The starting design was a helical minibinder of 69 residues, set against a mostly helical patch of the C-phycocyanin beta subunit from Synechococcus elongatus. Nothing here was measured experimentally; all structures and binding effects were computational predictions.

Target sequence: TFDAFTKVVAQADARGEFLSDAQLDALSRLVAEGNKRIDTVNRITGNASSIVANAARALFAEQPSLIAPGGNAYTNRRMAACLRDMEIILRYVTYAVFTGDASILDDRCLNGLRETYLALGVPGASVAEGVRKMKDAAVAIVSDRNGITQGDCSAIISELGSYFDKAAAAVA

Starting binder sequence: MSKEVLDAMDEVVDAKTKKERKEALFRTVAVAYEEGISIIEAHMALAPLGDDPKKKKNMKKHIKKLRKQ

Predicted starting complex, target first:
């Protein structure tokens, strides 16, 4: 059962009325936005491995010292941890897009992350660049009109970009 | 999960002050990171414990369970 439908019914019930045209129109807009959000998340999730791998590959090509002796991603174990962090950031961005709200991304993923990276010698500016590369890939994927999304998604795509920007700023 | 990581996690749970807990948390994340565990993943598991007795008790049970694996 949709919580939004229950709330609208409660309002109508309080007045002893059938649902109004305005209430039904508002619910219709909510459902349409929800469909766009589901499609956006689905397309990112279906490409998550490639988004992470390609962003990391490009980052390391631009900053090869990260994977050389003394670099933060030097060793298979350090590389795996780096890729996992990127994947977690991407996943929490998809949660934020789905809900239309950055709070879960902020509270569960980004809170305290800059301080932790500093304490462990992780170069925050490099992480931020990796996040920006994931942004570019994700935006490109969801902007491709070959998906199943109908209608204009430009507002949701801009919102998606803003969550990546928030994550990059949080670790920079 | 290695004994070293589990021992470090016990230090977070057993910490008696905020300073002690923060230091133990950083050590645990550092040990986990050396073993290839994600920094975000380790931090998310341990940072919410704070001084909450229920969360600490539940984490102790979980650590015991992990040691048996």
């Amino acid at each position: 059962t949709f919580d939004a439908f229950t709330k609208v019914v409660a309002q109508a019930d309080a007045r002893g009325e059938f649902l109004s045209d305005a209430q039904l129109d508002a619910l219709s807009r909510l459902v349409a936005e929800g469909n766009k959000r589901i499609d956006t998340v689905n397309r990112i999730t279906g490409n998550a491995s490639s988004i992470v791998a390609n962003a990391a590959r490009a980052l390391f090509a631009e900053q090869p010292s990260l994977i050389a002796p003394g670099g933060n991603a030097y060793t298979n174990r350090r590389m795996a941890a780096c890729l996992r962090d990127m994947e977690i950031i991407l996943r929490y961005v998809t949660y934020a897009v789905f809900t239309g709200d950055a709070s879960i991304l902020d509270d569960r993923c980004l809170n305290g992350l800059r301080e932790t990276y500093l304490a462990l010698g992780v170069p925050g500016a490099s992480v931020a660049e990796g996040v920006r590369k994931m942004k570019d890939a994700a935006v490109a994927i969801v902007s491709d009109r070959n998906g199943i999304t109908q209608g204009d998604c430009s507002a949701i795509i801009s919102e998606l970009g803003s969550y990546f920007d928030k994550a990059a700023a949080a670790v920079a | 999960m290695s004994k070293e990581v589990l021992d470090a996690m016990d230090e977070v749970v057993d910490a008696k002050t905020k300073k002690e807990r923060k230091e133990a948390l950083f050590r645990t994340v550092a040990v986990a990171y050396e073993e290839g565990i994600s920094i975000i993943e380790a931090h998310m598991a341990l940072a919410p414990l704070g001084d909450d007795p229920k969360k600490k008790k539940n984490m102790k049970k979980h650590i015991k369970k992990l040691r048996k694996q």

The binder met the target with its second helix, its third helix and the loop between them. From helix 2, Phe26 and Val29 lay across the target's Thr116, Ala119 and Leu120, Tyr33 hydrogen-bonded to target Asn72, and Glu34 formed a salt bridge with target Arg78. The loop residue Ser38 and the backbones of Ile39 and Ile40, which began helix 3, all hydrogen-bonded to target Asp85. Further along, Glu41 paired with target Arg84, while His43 and Met44 added packing.

## Trial 1: Glu35Tyr/Ile39Thr/Met44Trp

In helix 2, Glu35 had only grazed target Arg77. Ile39 had rested on target Tyr117 and Leu120, and Met44 on target Ile88, Tyr92 and Arg108. Following these substitutions, the binder was predicted to bind more weakly, so the starting design remained the current lead.

Tyr35 lay against Arg77, and Thr39 kept the isoleucine's partners. Trp44 hydrogen-bonded to the Arg108 backbone but left Ile88 and Tyr92. Poorer hydrophobic packing may have outweighed the gains, though no single substitution could be blamed.

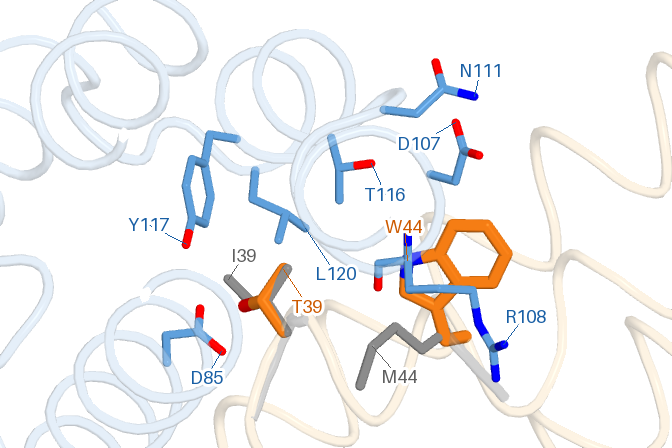
Ile39Thr and Met44Trp, with old side chains in gray, new ones in orange, and target residues including Asp85, Arg108 and Tyr117 in blue. Here and below, any dashes link polar atoms that lie close in one sampled model; the description keeps to bonds found in a majority of the models.

## Trial 2: Ile40Ser

Binder Ile40 had nestled among the target's Asp85, Ile88, Ile89, Cys109 and Leu113. With serine in its place, predicted engagement was severely impaired.

No reliable binding arrangement emerged. A small polar side chain probably could not fill this largely hydrophobic pocket, which suggested that the isoleucine was an anchor.

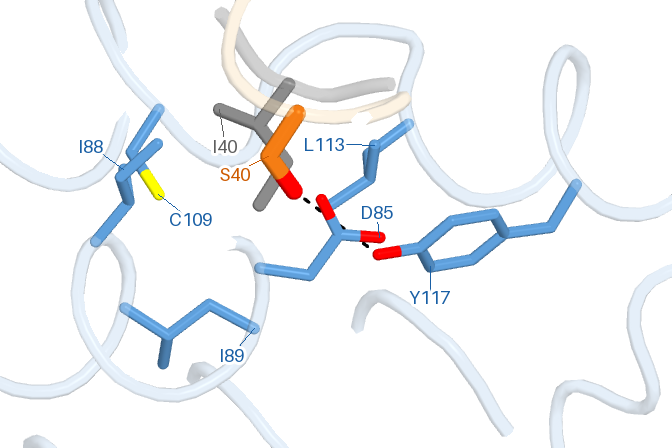
Ile40Ser with target Asp85, Ile88, Ile89, Cys109 and Leu113.

## Trial 3: Phe26Lys/Ser38Ala/Ile39Pro

Phe26 had covered target Thr116 and Ala119, Ser38 had touched target Arg84, and both Ser38 and Ile39 had bonded to target Asp85. The computed effect of replacing them was roughly neutral, and the current lead stayed.

Lys26 formed a salt bridge with target Glu115, and Ala38 sat against target Ala81 and Arg84. Pro39 still met Tyr117 and Leu120 but, lacking a backbone NH, could not donate a hydrogen bond to Asp85. The new interactions, including a bond from binder His43 to the target's Asn111 backbone, may have offset the lost ones.

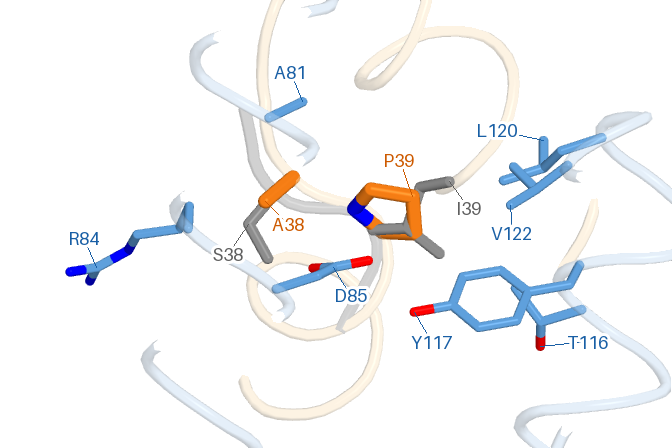
Ile39Pro and Ser38Ala with target Ala81, Arg84, Asp85, Tyr117 and Leu120.

## Trial 4: Ser38Asn/Ile40Tyr/Met44Tyr

Ser38 had bonded to target Asp85, while Ile40 and Met44 had both touched target Ile88. After these substitutions, the binder was predicted to bind far more weakly.

The complex could not be modelled with confidence. Tyrosine may have been too large for the Ile40 pocket, but this trial could not separate that effect from the others.

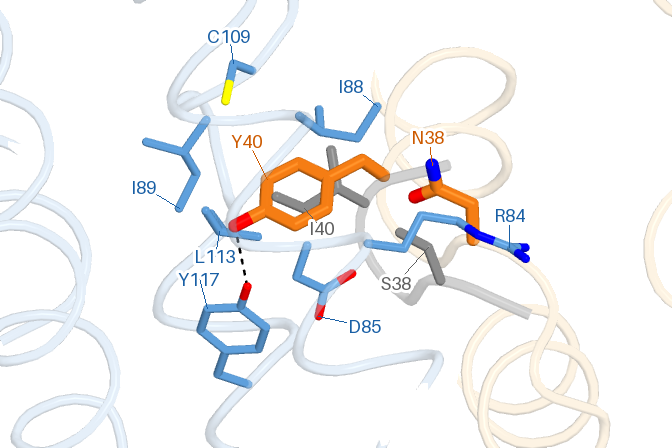
Ile40Tyr and Ser38Asn with target Arg84, Asp85, Ile88 and Leu113.

## Trial 5: Gly36Met

Gly36, in the binder's loop, had made only glancing contact with target Arg77 and Ala81. Once the binder took on methionine, its expected engagement was greatly impaired.

Its placement on the target became uncertain. Glycine allows backbone angles that other residues resist, so it may have shaped the turn between the helices despite touching so little.

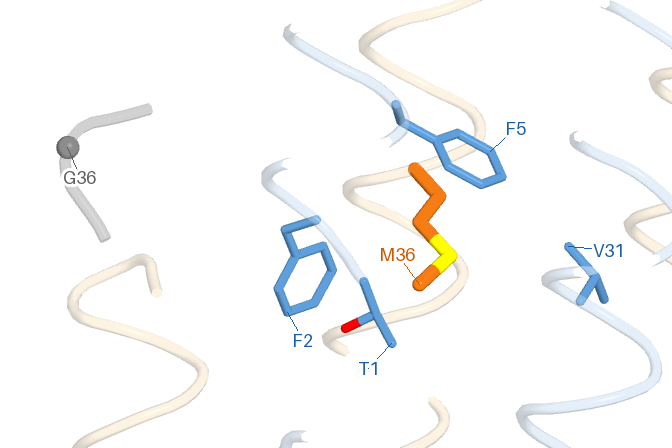
Gly36Met, with the old binder laid onto the new pose and target Thr1, Phe2, Phe5 and Val31 drawn.

## Trial 6: Ser38His

Binder Ser38 had leaned on target Arg84 while bonding to Asp85. Histidine here was computed to be strongly unfavorable.

No trustworthy pose was found. Since alanine had been tolerated in trial 3, albeit with other substitutions, crowding by the ring seemed a likelier cause than loss of the hydroxyl.

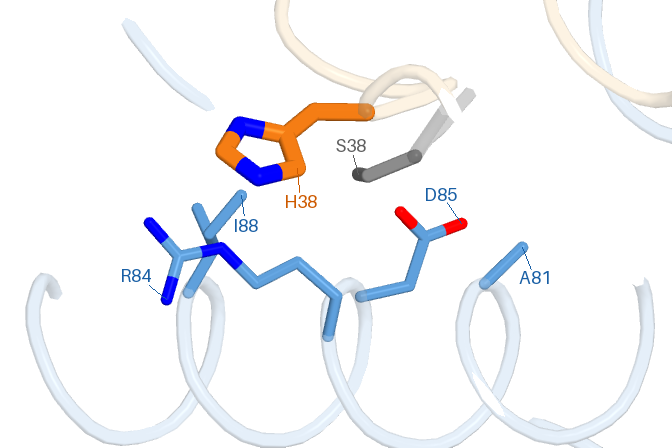
Ser38His with target Ala81, Arg84, Asp85 and Ile88.

## Trial 7: Phe26Tyr

The ring of binder Phe26 had lain over target Thr116 and Ala119. Following Phe26Tyr, the binder was predicted to bind more strongly, and it became the current lead.

Tyr26 kept the same partners, while binder Ala30 and Tyr33 gained contact with target Leu120. The added hydroxyl showed no hydrogen bond to the target, so the benefit may have come from a subtle resettling of helix 2.

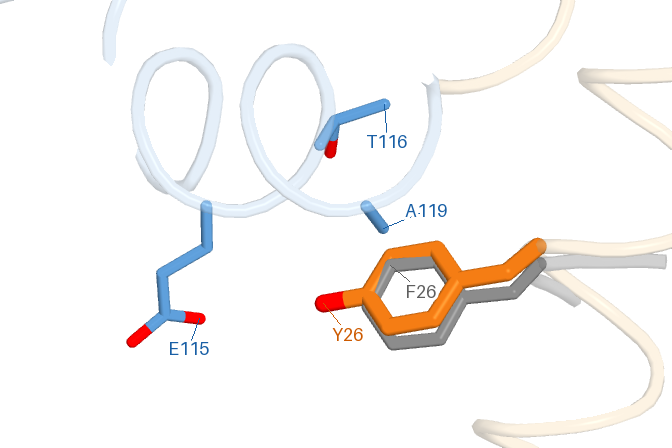
Phe26Tyr with target Glu115, Thr116 and Ala119.

## Trial 8: Tyr33Trp/Lys54Glu/Lys64Glu

In the current lead, Tyr33 had bonded to the target's Asn72 backbone and touched its Arg78, Ala81, Cys82 and Leu120. The lysines, in binder helix 4, had no lasting target contact. With these substitutions, predicted engagement was enhanced, and all three were carried forward.

Trp33 spread across target Asn72, Arg78, Leu120 and Val122 without the hydrogen bond, and binder His43 gained a bond to the target's Asn111 backbone. The broader ring may have helped, or the added negative charge may have suited this arginine-rich site from a distance.

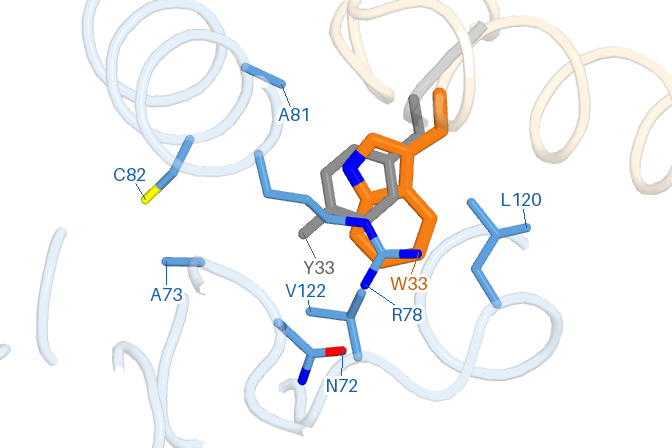
Tyr33Trp with target Asn72, Arg78, Leu120 and Val122.

## Trial 9: Tyr26Asn

Binder Tyr26 had by now covered target Glu115, Thr116 and Ala119. The modelled effect of asparagine was strongly unfavorable.

Asn26 reached only Ala119. Although binder Lys22 gained a hydrogen bond to Thr116, His43 lost its bonds to target Asn111 and Thr116. Asparagine was probably too short for a surface that aromatic rings, and apparently the long lysine of trial 3, could engage.

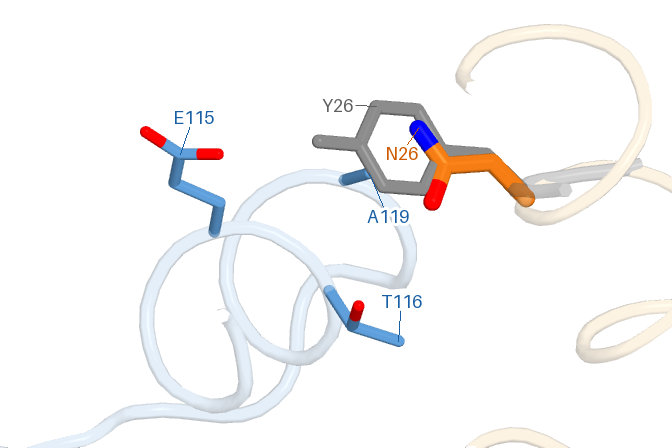
Tyr26Asn with target Glu115, Thr116 and Ala119.

## Trial 10: Ser38Asn

Binder Ser38 had touched target Ala81 and Arg84 and bonded to Asp85. Following Ser38Asn alone, the binder was predicted to bind about as strongly as before, and serine was retained.

Asn38 kept only Ala81. Binder Trp33 traded target Leu120 and Val122 for Arg77 and Ala81, and Glu34 lost its salt bridge. The interface apparently could adjust to a modestly larger residue, which pointed toward the tyrosines as the trouble in trial 4.

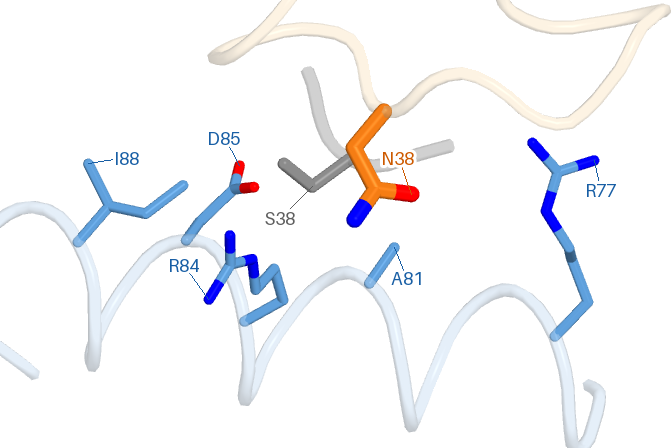
Ser38Asn with target Arg77, Ala81, Arg84 and Asp85.

## Trial 11: Ala47Val

Ala47, in binder helix 3, had no persistent contact with the target. With valine there, expected engagement was impaired.

Val47 just brushed target Asn111, and binder Tyr26 lost contact with target Glu115. These small changes explained little, though valine's branched side chain generally suits a helix less well than alanine does.

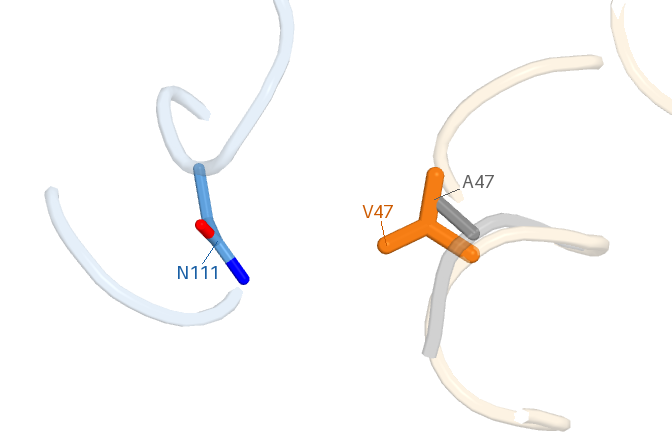
Ala47Val with target Asn111.

## Trial 12: Leu25Tyr/Trp33Glu/Ser38Tyr

In helix 2, Leu25 had skimmed target Thr116, and Trp33 had covered target Asn72, Arg78, Leu120 and Val122. Ser38 had sat beside target Asp85. This combination was predicted to be highly unfavorable.

The binder found no dependable position. Glutamate removed a broad aromatic surface, and Tyr38 may have crowded the loop as histidine seemed to, but their shares were unresolved.

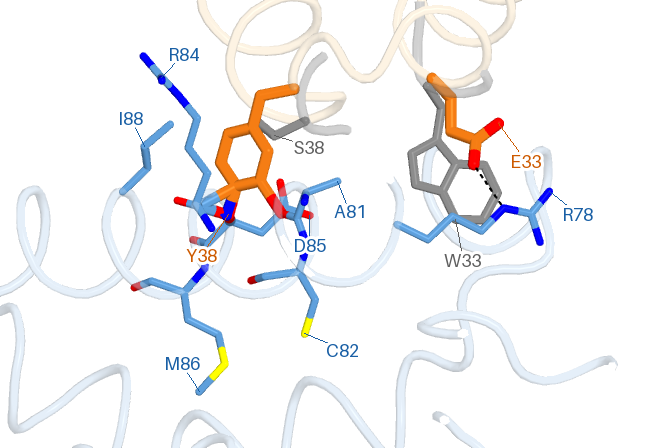
Ser38Tyr and Trp33Glu with target Arg78, Ala81, Arg84 and Asp85.

## Trial 13: Ala30Tyr/Trp33Lys/Ile39Lys

Binder Ala30, Trp33 and Ile39 had all touched target Leu120, the alanine only lightly. After their replacement, the binder was predicted to bind much more weakly.

The resulting model was too uncertain to read contacts from. Burying lysine charges on a hydrophobic surface near target arginines was plausibly costly, and Tyr30 may have lacked room.

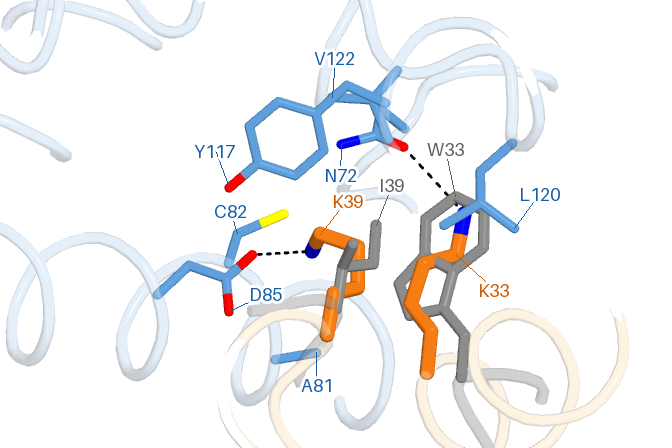
Ile39Lys and Trp33Lys with target Asn72, Asp85, Tyr117 and Leu120.

## Trial 14: Val31Leu

Val31, in binder helix 2, had made no sustained target contact. When the binder took on leucine, its computed engagement was enhanced, and this design became the current lead.

Leu31 made no sustained contact either, so the interface did not explain the gain. Leucine favors helices more than valine does and may have steadied the binder's own fold.

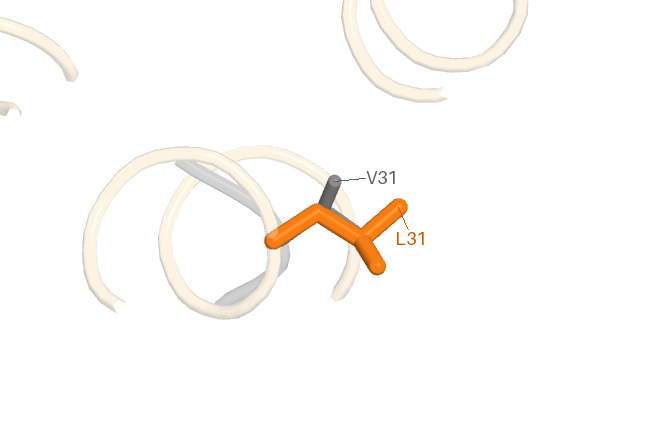
Val31Leu, with no target residue near enough to be drawn.

## Trial 15: Trp33Tyr

Binder Trp33 had rested on target Asn72, Arg78, Leu120 and Val122. Restoring tyrosine had essentially no predicted effect, and tryptophan stayed.

Tyr33 regained its bond to the Asn72 backbone and lay against target Arg78, Ala81 and Cys82. The rings seemed to offer comparable solutions, a caution against crediting tryptophan alone for trial 8.

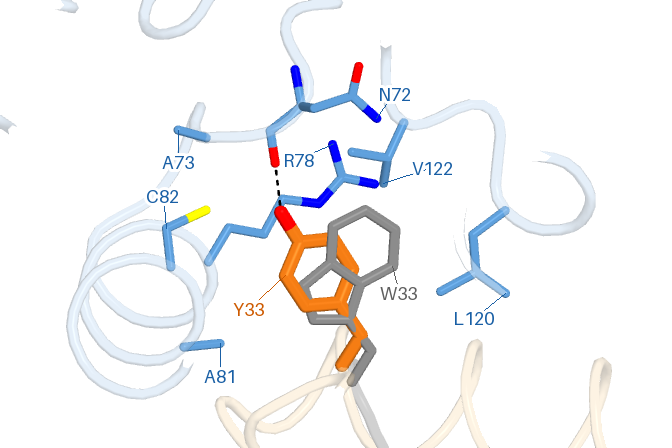
Trp33Tyr with target Asn72, Arg78, Ala81 and Cys82.

## Trial 16: Met44Ala

In the current lead, Met44 had pressed against target Tyr92. Following Met44Ala, the binder was predicted to bind far more weakly.

Ala44 merely grazed target Arg108. Binder Ile40 and Glu41 gained some packing, but Tyr26 lost target Glu115 and Val29 lost target Thr116 and Leu120. The long methionine may have supported an orientation that also kept helix 2 seated.

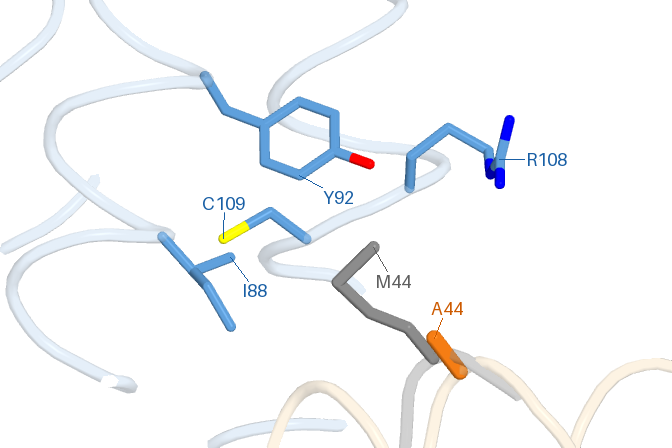
Met44Ala with target Ile88, Tyr92, Arg108 and Cys109.

## Trial 17: Ile37Val

Ile37, in the binder's loop, had lightly touched target Ala81. Valine was computed to be about neutral and was not adopted.

Val37 made the same faint contact, suggesting that the extra carbon contributed little.

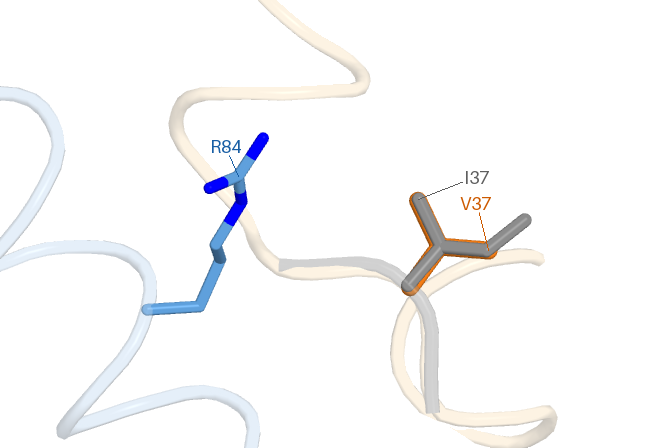
Ile37Val with target Arg84.

## The resulting design

The best design came from trial 14 and carried Phe26Tyr/Val31Leu/Tyr33Trp/Lys54Glu/Lys64Glu. It was predicted to bind far better than the starting design, with a confidently modelled interface.

Final binder sequence: MSKEVLDAMDEVVDAKTKKERKEALYRTVALAWEEGISIIEAHMALAPLGDDPEKKKNMKKHIEKLRKQ

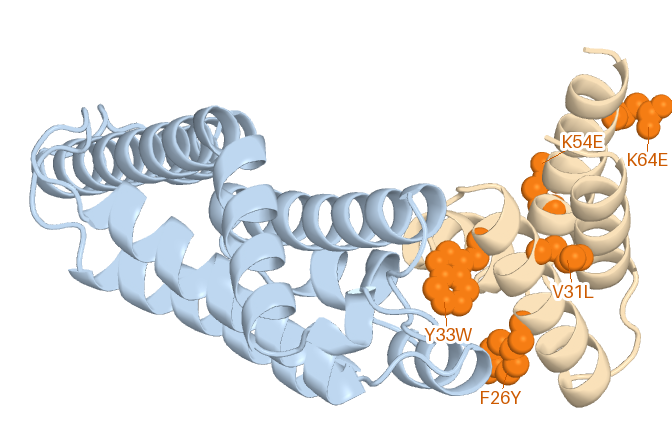
The whole final complex, with the target pale blue, the binder pale orange and side chains that differ from the start as orange spheres.

The predictions favored a binder that set the start of helix 3 against target Asp85, with isoleucine at position 40 filling the adjacent hydrophobic pocket and methionine at 44 reaching target Tyr92. A nonpolar residue at 39 suited target Tyr117 and Leu120. On helix 2, they favored tyrosine at 26 over target Thr116 and Ala119, and either tryptophan or tyrosine at 33. Binder Val29, Glu34 and His43 also contributed contacts, though they were never varied.

In the binder's loop, the predictions favored glycine at 36 and a compact residue at 38. Away from direct contact, they preferred leucine at 31 and alanine at 47 to valine. They argued against shrinking positions 26, 40 or 44 and against a ring at 38. Less certainly, since the evidence came from combined substitutions, they also disfavored charge at 33 or 39 and bulky aromatics at 40 or 44.